# Swapping antibody side chains against 6-carboxy-5,6,7,8-tetrahydropterin synthase

The target is the bacterial enzyme 6-carboxy-5,6,7,8-tetrahydropterin synthase. The site in question spans helices, loops and a short stretch of strand, mixing charged and hydrophobic side chains.

Target sequence: MPIVKLNCIVTFAASHFLTKYKGKCENLHGHNYKLVITIEDTVKENGMAIDFKDIKQIAEDKVLKIVDHRHLNDIIDNPSAENLAVWVWDKLKNDLPLIKLTVFETEDYYCEYEGK

The binder is an antibody Fv, numbered sequentially along each chain.

Starting design: VH: EVQLQQSGPELVQPGASVKISCKTSGYSLAYYEMHWVKQSHGKSLEWIGGINMGTEKASYKQSFKDKATLTVDKSSSTAYMELNSLTSEDSAVYYCATYNFAYWGQGTLVTVSA VL: DILLTQSPAILSVSPGERVSFSCRASQSVKVYLHWFQQRINGSPRLLIEYADQLVSGIPSRFSGSGSGTDFTLTINSVESEDIADYYCQQDYDDPSTFGSGTKLEIK

Predicted structure:
Amino acid sequence: MPIVKLNCIVTFAASHFLTKYKGKCENLHGHNYKLVITIEDTVKENGMAIDFKDIKQIAEDKVLKIVDHRHLNDIIDNPSAENLAVWVWDKLKNDLPLIKLTVFETEDYYCEYEGK
Amino acid sequence: EVQLQQSGPELVQPGASVKISCKTSGYSLAYYEMHWVKQSHGKSLEWIGGINMGTEKASYKQSFKDKATLTVDKSSSTAYMELNSLTSEDSAVYYCATYNFAYWGQGTLVTVSA
Amino acid sequence: DILLTQSPAILSVSPGERVSFSCRASQSVKVYLHWFQQRINGSPRLLIEYADQLVSGIPSRFSGSGSGTDFTLTINSVESEDIADYYCQQDYDDPSTFGSGTKLEIK
């Protein structure tokens, strides 16, 4: 049975501030985040791996519903791109065969997390 | 539609064990978590534990670690909870729930009596 | 374990009235507070998740608010089918816990 990697891209808008220099906080920032959800699955006897609609629906229900148009500091402690990636992993790992999460804060800056 | 069908009511004697089933249908089944919840008569809901249907890893509330055992049969998409060493305090309705508690089974009444 | 205290234990209202249910957490659960309805002989039904997110298929007369330790479920105009027990639940910290419940009665 072939093994494939499937990628689902979702976006959301959220605000945050970070604690940086020895406990000092940054000002409030807003971002349009892009989240790339990478899973690994086998192609089943019917010729299909997990349905892309199911991946997207899980991401919407488990992640976007919580974070979209929200202040991330109410959801995640010190919500850097790195901590957001870890948080998203924990929200999806029990529902999807995740191998990687990629979180873009901007088109030029992103964090990859592989679960370890 | 997603459905969770639980096994029927159980009448058992103190000291016995019971195994409750929860069969899922209508949902993509690879890696979701199945939760188990106890509701004693006239009381609130109490989380017992959860099991990942894909990895078969279980977690338990501390007070249930020696009482409950959660397992899965992947081929039939069925989760199980075994309760051991039953006492009258174990008499309750037991629910399975999944997808972050969006879907619930109908409940299984367990009655422990002579 | 995080204790969720619901008050009052019983609410008795007339049809069409606005009613609010209170849930207070013993420590902050941020927005990780969810609301369930349970009719007599029924299974719990998820109404609101993450404090204020109305679940698909739930009537718009239901709404939620709060963050941290104090949370409110509101029914804007109570209907007879809303007779039930209402529970809050947190999943911010392990183990997940449920509140003691509030029974809604219709006069």

Every structure and outcome here comes from computation, and none from measurement. The starting design has no reliably predicted pose. Each variant is built on the best design so far and compared with it.

## Variant 1

With heavy-chain p.Tyr31Glu + light-chain p.Lys30Tyr, predicted binding is weaker. Neither version settles convincingly on the target, so contacts cannot say why.

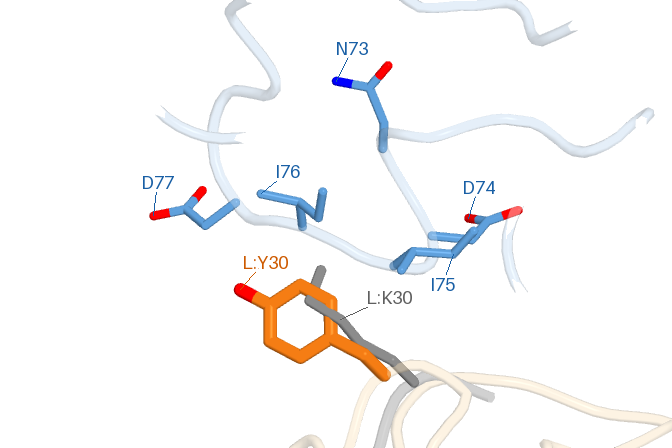
Light-chain p.Lys30Tyr with target residues Asn73 to Asp77; close-ups show the old side chain in gray, the new in orange and the target in blue. Each close-up shows one of several predicted models, with close polar atoms joined by dashes; the discussion ignores those that don't recur across predictions.

## Variant 2

Heavy-chain p.Tyr31Leu + light-chain p.Gln53Glu underperforms in silico. An aromatic ring becomes aliphatic and an amide becomes an acid, but the pose stays uncertain.

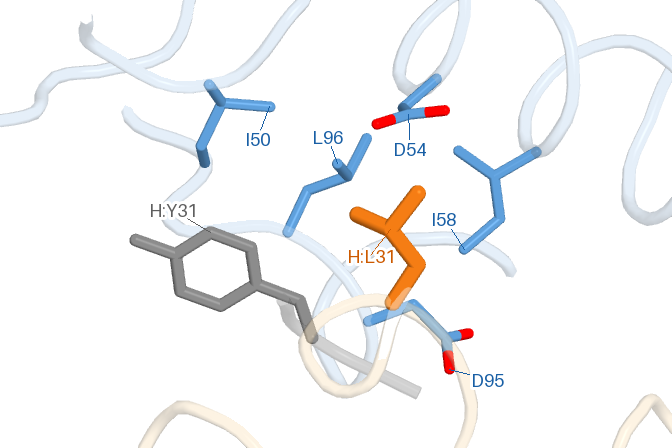
Heavy-chain p.Tyr31Leu with target Ile50, Ile58 and Asp95, the old binder laid onto the new pose.

## Variant 3

Predicted affinity decreases with heavy-chain p.Tyr31Asp + light-chain p.Glu49Asn. The pair adds an acid to CDR-H1 and removes one from the light-chain framework, again without a dependable pose.

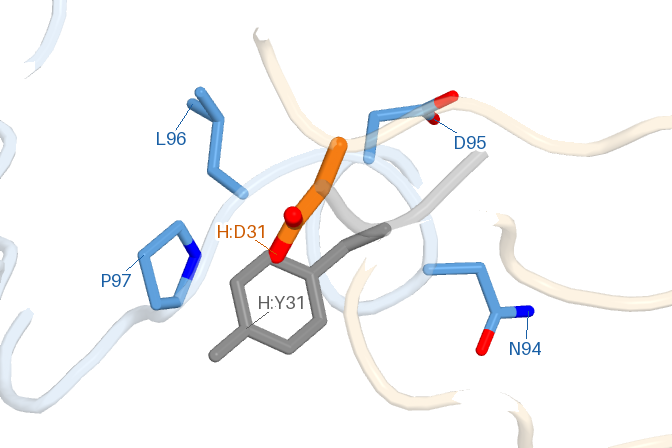
Heavy-chain p.Tyr31Asp with target residues Asn94 to Pro97.

## Variant 4

For heavy-chain p.Tyr31His + light-chain p.Tyr50Asp, predicted affinity is lower. Histidine keeps a ring, while aspartate trades one for a charge. The placement is too doubtful to blame either.

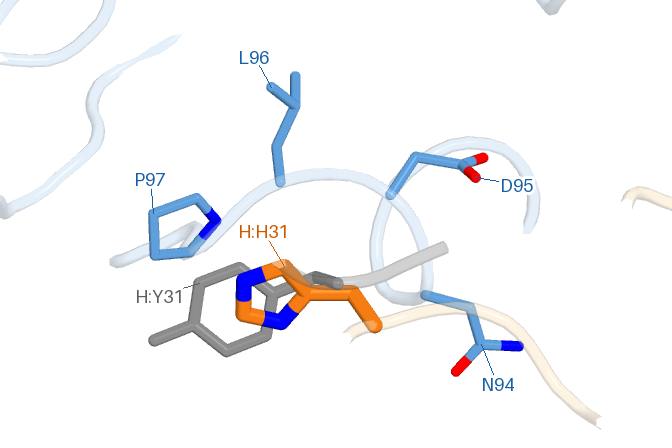
Heavy-chain p.Tyr31His with target residues Asn94 to Pro97.

## Variant 5

Light-chain p.Tyr50Asp + p.Gln53Trp underperforms in silico. In effect, aromatic bulk moves along CDR-L2, with no trustworthy interface to interpret. The starting design remains the best so far.

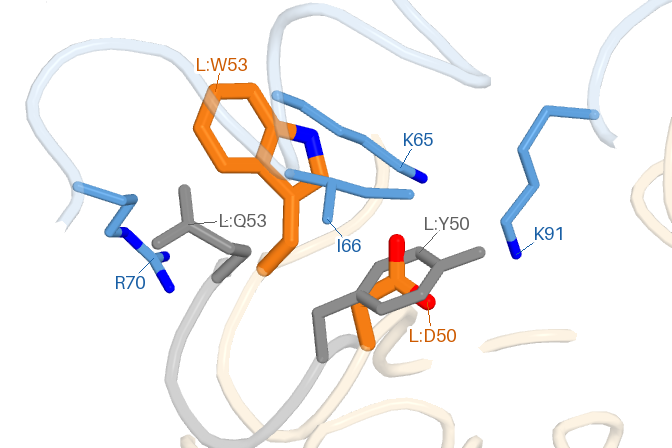
Light-chain p.Tyr50Asp + p.Gln53Trp with target Lys65, Ile66, Arg70 and Lys91.

## Variant 6

With light-chain p.Gln53Ile, predicted binding is stronger, and a credible pose appears. The isoleucine, in CDR-L2, only grazes target Lys65 and Arg70. A hydrophobic side chain may suit the carbon stems of those residues, though such light contact hardly explains the gain. This swap carries forward.

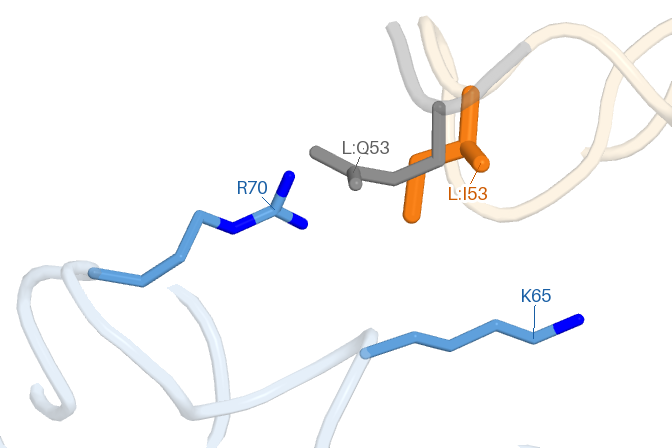
Light-chain p.Gln53Ile with target Lys65 and Arg70.

## Variant 7

Heavy-chain p.Ser28Arg + light-chain p.Lys30Ile + p.Tyr32Ile leaves predicted affinity about the same. Light-chain position 30 loses its salt bridge to target Asp77 but still rests on target Ile75. Light-chain position 32 gives up hydrogen bonds to target Trp87 and the Ile75 backbone, and meets target Ile66 instead. Heavy-chain Arg28 finds no lasting partner.

The pose shifts, and light-chain Val31 now lies against target Ile66 and Arg70, so new packing may offset lost polar contacts. The swaps are not kept.

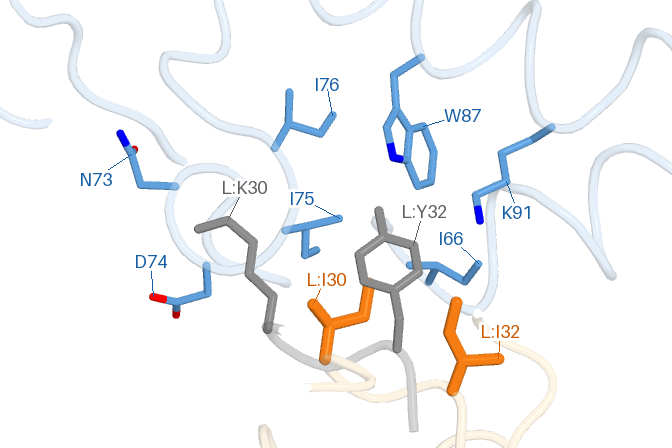
Light-chain p.Lys30Ile + p.Tyr32Ile with target Ile66, Ile75 and Trp87.

## Variant 8

Predicted affinity is far lower with heavy-chain p.Leu29Phe + p.Tyr31Asp + light-chain p.Tyr32Trp, and the pose becomes unreliable. Previously, heavy-chain Leu29 lay against target Asp54 and Ile58, and heavy-chain Tyr31 against target Asp95 and Pro97. An aspartate could repel Asp95, or the light-chain tryptophan could crowd target Ile75 and Trp87, but no swap is isolated.

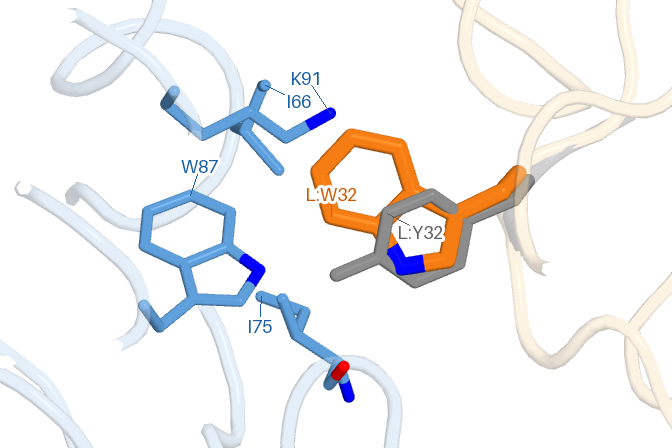
Light-chain p.Tyr32Trp with target Ile75 and Trp87, the variant laid onto the earlier design's pose.

## Variant 9

Light-chain p.Tyr50Gln makes predicted binding much weaker. The tyrosine packs against target Ile66 and hydrogen-bonds to target Lys91; with glutamine, no dependable pose remains. Glutamine can still form hydrogen bonds, which suggests that the ring's broad surface or its reach is what matters.

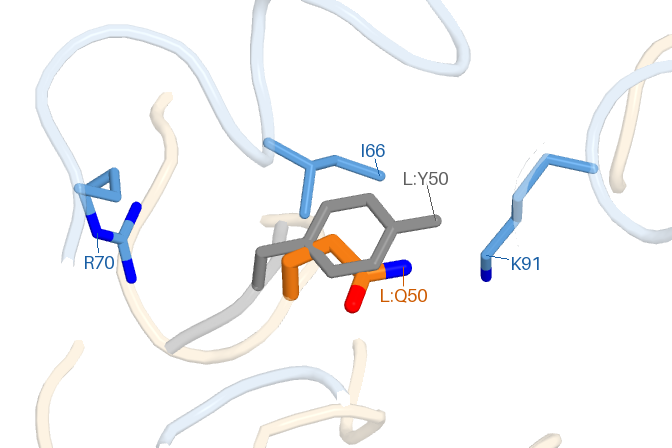
Light-chain p.Tyr50Gln with target Ile66, Arg70 and Lys91.

## Variant 10

Heavy-chain p.Leu29Tyr + p.Ala30Arg outperforms the best design so far in silico. Tyr29 keeps the leucine's packing against target Asp54 and Ile58. Where the alanine had no steady partner, Arg30 forms a salt bridge with target Asp41, though it also approaches the positive target Lys44. The bridge plausibly helps, but the two CDR-H1 swaps share the credit, and both carry forward.

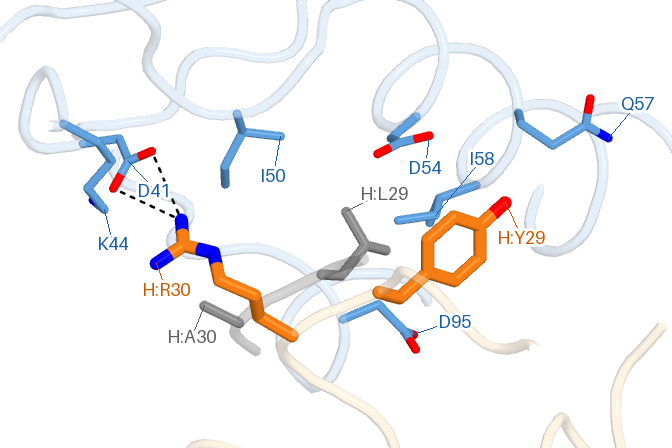
Heavy-chain p.Leu29Tyr + p.Ala30Arg with target Asp41, Lys44, Asp54 and Ile58.

## Variant 11

Predicted affinity increases with heavy-chain p.Glu33Tyr + light-chain p.Lys30Leu + p.Val31Ile. Heavy-chain Tyr33 sits against target Asn94 as the glutamate did, without the charge. Light-chain Ile31 packs on target Ile75, which the smaller valine only brushed, while light-chain Leu30 gives up the salt bridge to target Asp77.

Elsewhere, heavy-chain Tyr29 and Tyr31 gain hydrogen bonds to the target's Asp95 backbone and Asp41, respectively, and light-chain Tyr50 loses its bond to target Lys91. Closer hydrophobic fit and less negative charge near an acidic loop may both contribute. All three swaps stay.

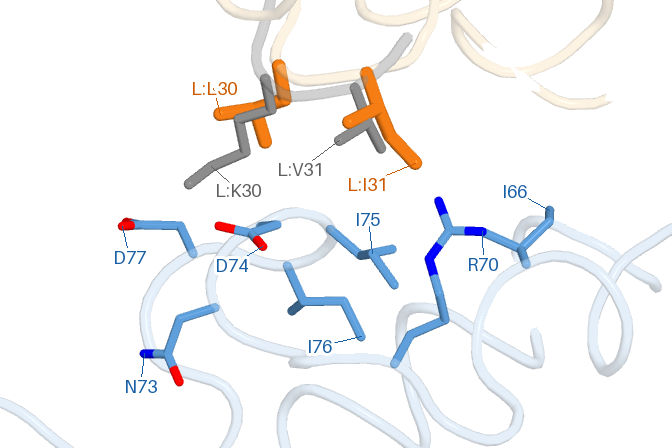
Light-chain p.Lys30Leu + p.Val31Ile with target Asp74, Ile75 and Asp77.

## Variant 12

With heavy-chain p.Tyr29Phe + light-chain p.Tyr50Glu, predicted affinity decreases sharply and the pose is no longer reliable. Phenylalanine lacks the hydroxyl available for bonding to the target's Asp95 backbone, and glutamate removes the ring covering target Ile66. Variant 9 makes the light-chain swap the likelier cause, without clearing the other.

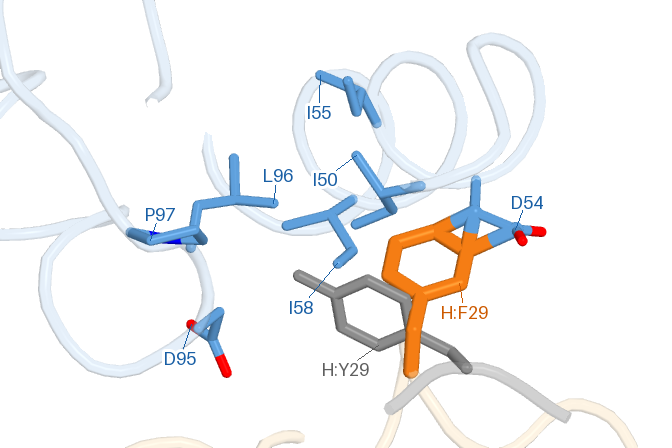
Heavy-chain p.Tyr29Phe with target Ile50, Asp54, Ile58 and Asp95.

## Variant 13

Heavy-chain p.Tyr31Asn + p.Asn52Tyr underperforms by a wide margin in silico, with no convincing pose. Tyr31 had bonded to target Asp41 and packed against target Ile50 and Pro97, a span asparagine probably cannot cover. In CDR-H2, a bulky ring replaces the amide that bonded to the target's Asn94 backbone. Either change could be responsible.

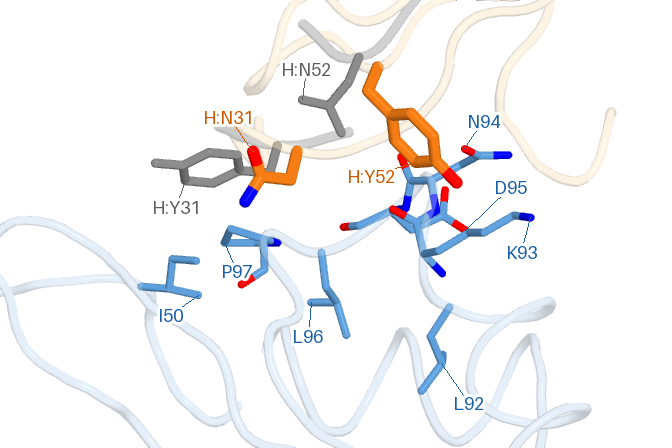
Heavy-chain p.Tyr31Asn + p.Asn52Tyr with target Ile50, Asn94 and Pro97, the variant laid onto the earlier design's pose.

## Variant 14

Predicted affinity is essentially unchanged by light-chain p.Tyr32Asp. The tyrosine's contacts with target Ile75 and Trp87 give way to a salt bridge with target Lys91, apparently an even trade. Tyrosine stays.

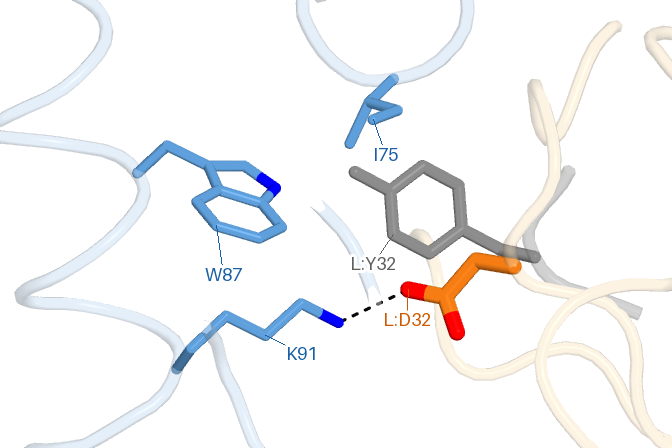
Light-chain p.Tyr32Asp with target Ile75, Trp87 and Lys91.

## Variant 15

Heavy-chain p.Ala102Leu + light-chain p.Tyr32Asp + p.Asp93Ser performs about level in silico. Light-chain Asp32 again pairs with target Lys91, and the other two positions make no steady target contact before or after. Heavy-chain Tyr33 gains a backbone hydrogen bond to target Asp95, while light-chain Asp52 loses its salt bridge to target Arg70. Nothing is carried forward.

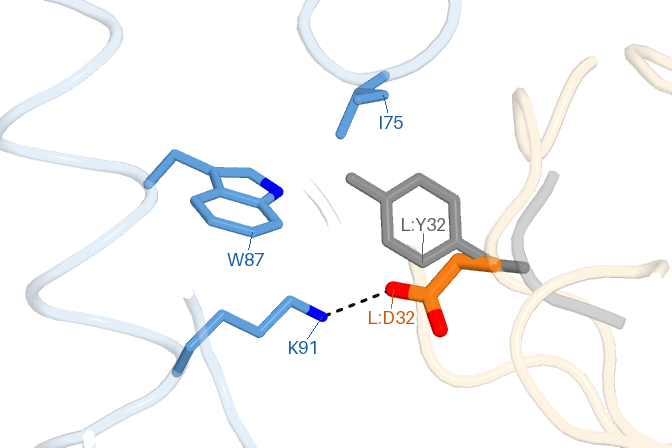
Light-chain p.Tyr32Asp with target Ile75, Trp87 and Lys91.

## Variant 16

Predicted affinity is higher with heavy-chain p.Ala58Thr + p.Asn100Gly. Position 58 stays clear of the target, and position 100 goes from brushing target Asp61 to brushing target Lys62. Heavy-chain Tyr31 regains packing on target Asp95, but heavy-chain Tyr29 and Asn52 lose their hydrogen bonds to the target backbone.

These contacts do not explain the gain, although glycine might let CDR-H3 settle more comfortably. Both swaps are kept.

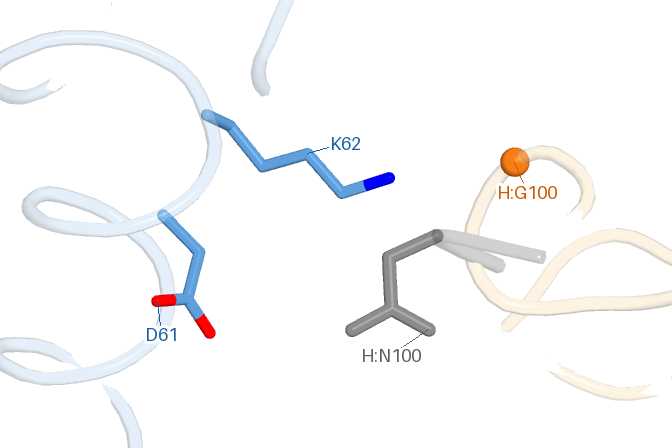
Heavy-chain p.Asn100Gly with target Asp61 and Lys62.

## Variant 17

Heavy-chain p.Tyr32Arg + p.Lys57Val gives weaker predicted binding. The tyrosine lightly touched target Asn94 and Asp95, whereas the arginine finds no partner despite the nearby acid. Position 57 makes no steady contact either way. The cost may be indirect: although some hydrogen bonds return, heavy-chain Tyr99 stops packing on target Lys62, and light-chain Asp52 loses its bridge to target Arg70.

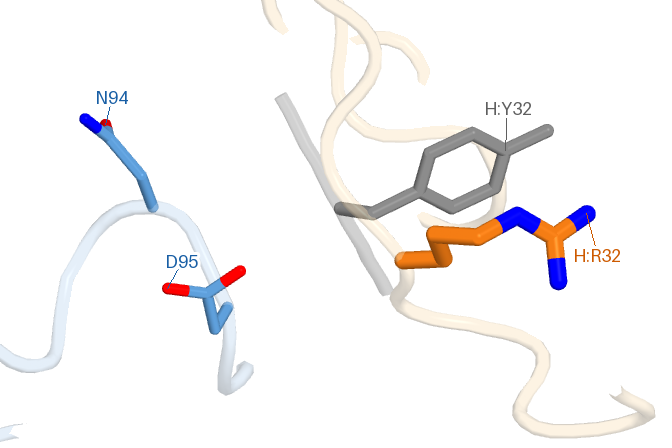
Heavy-chain p.Tyr32Arg with target Asn94 and Asp95.

## Variant 18

Predicted affinity decreases greatly with heavy-chain p.Tyr27His + p.Tyr99Glu. Position 27 loses only a glancing contact with target Asp95. In CDR-H3, Tyr99 had hydrogen-bonded to target Asp61 and packed against it and Lys62. Glutamate keeps just the Lys62 contact and brings its negative charge close to target Asp95. That is the likelier cause, though the swap is not tested alone.

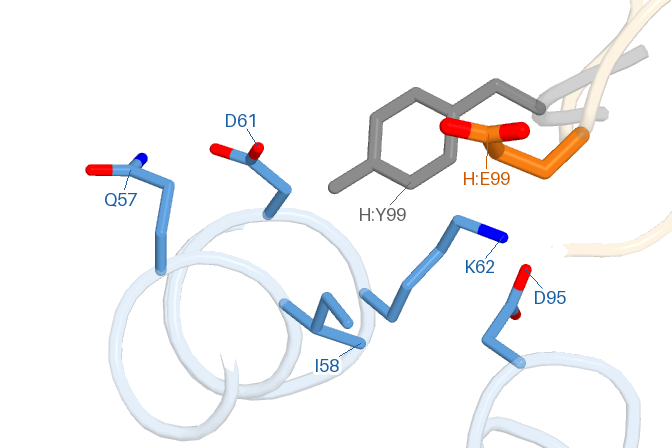
Heavy-chain p.Tyr99Glu with target Asp61, Lys62 and Asp95.

## What the target asks of a binder

The best design overall is variant 16, which combines heavy-chain p.Leu29Tyr + p.Ala30Arg + p.Glu33Tyr + p.Ala58Thr + p.Asn100Gly with light-chain p.Lys30Leu + p.Val31Ile + p.Gln53Ile. It far outperforms the start in silico, with a moderately confident modelled interface.

Final design: VH: EVQLQQSGPELVQPGASVKISCKTSGYSYRYYYMHWVKQSHGKSLEWIGGINMGTEKTSYKQSFKDKATLTVDKSSSTAYMELNSLTSEDSAVYYCATYGFAYWGQGTLVTVSA VL: DILLTQSPAILSVSPGERVSFSCRASQSVLIYLHWFQQRINGSPRLLIEYADILVSGIPSRFSGSGSGTDFTLTINSVESEDIADYYCQQDYDDPSTFGSGTKLEIK

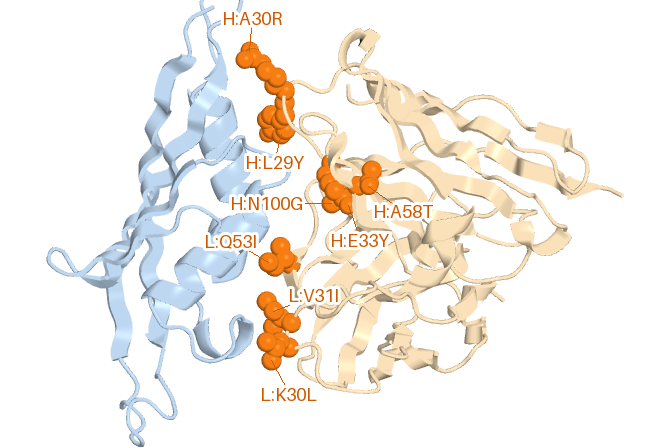
The whole final complex, with the target in pale blue, the binder in pale orange and side chains that differ from the start as orange spheres.

On the heavy chain, the predictions favor tyrosines that offer a packing surface and a hydroxyl: Tyr29 against target Asp54 and Ile58, Tyr31 between target Asp41 and Pro97, Tyr33 on target Asn94, and Tyr99 at target Asp61 and Lys62. Heavy-chain Arg30 supplies a positive partner for target Asp41.

On the light chain, they favor Tyr50 over target Ile66, the clearest single requirement, and isoleucines at 31 and 53 against target Ile75 and Lys65, respectively. Light-chain Asp52 pairs with target Arg70, and light-chain Tyr92 bonds to target Asp77. Light-chain position 32 accepts tyrosine or aspartate about equally.

The predictions argue against a smaller polar residue at light-chain position 50. More tentatively, since those swaps always came with others, they favor keeping heavy-chain Tyr31 and Tyr99 and avoiding acids that face target Asp95.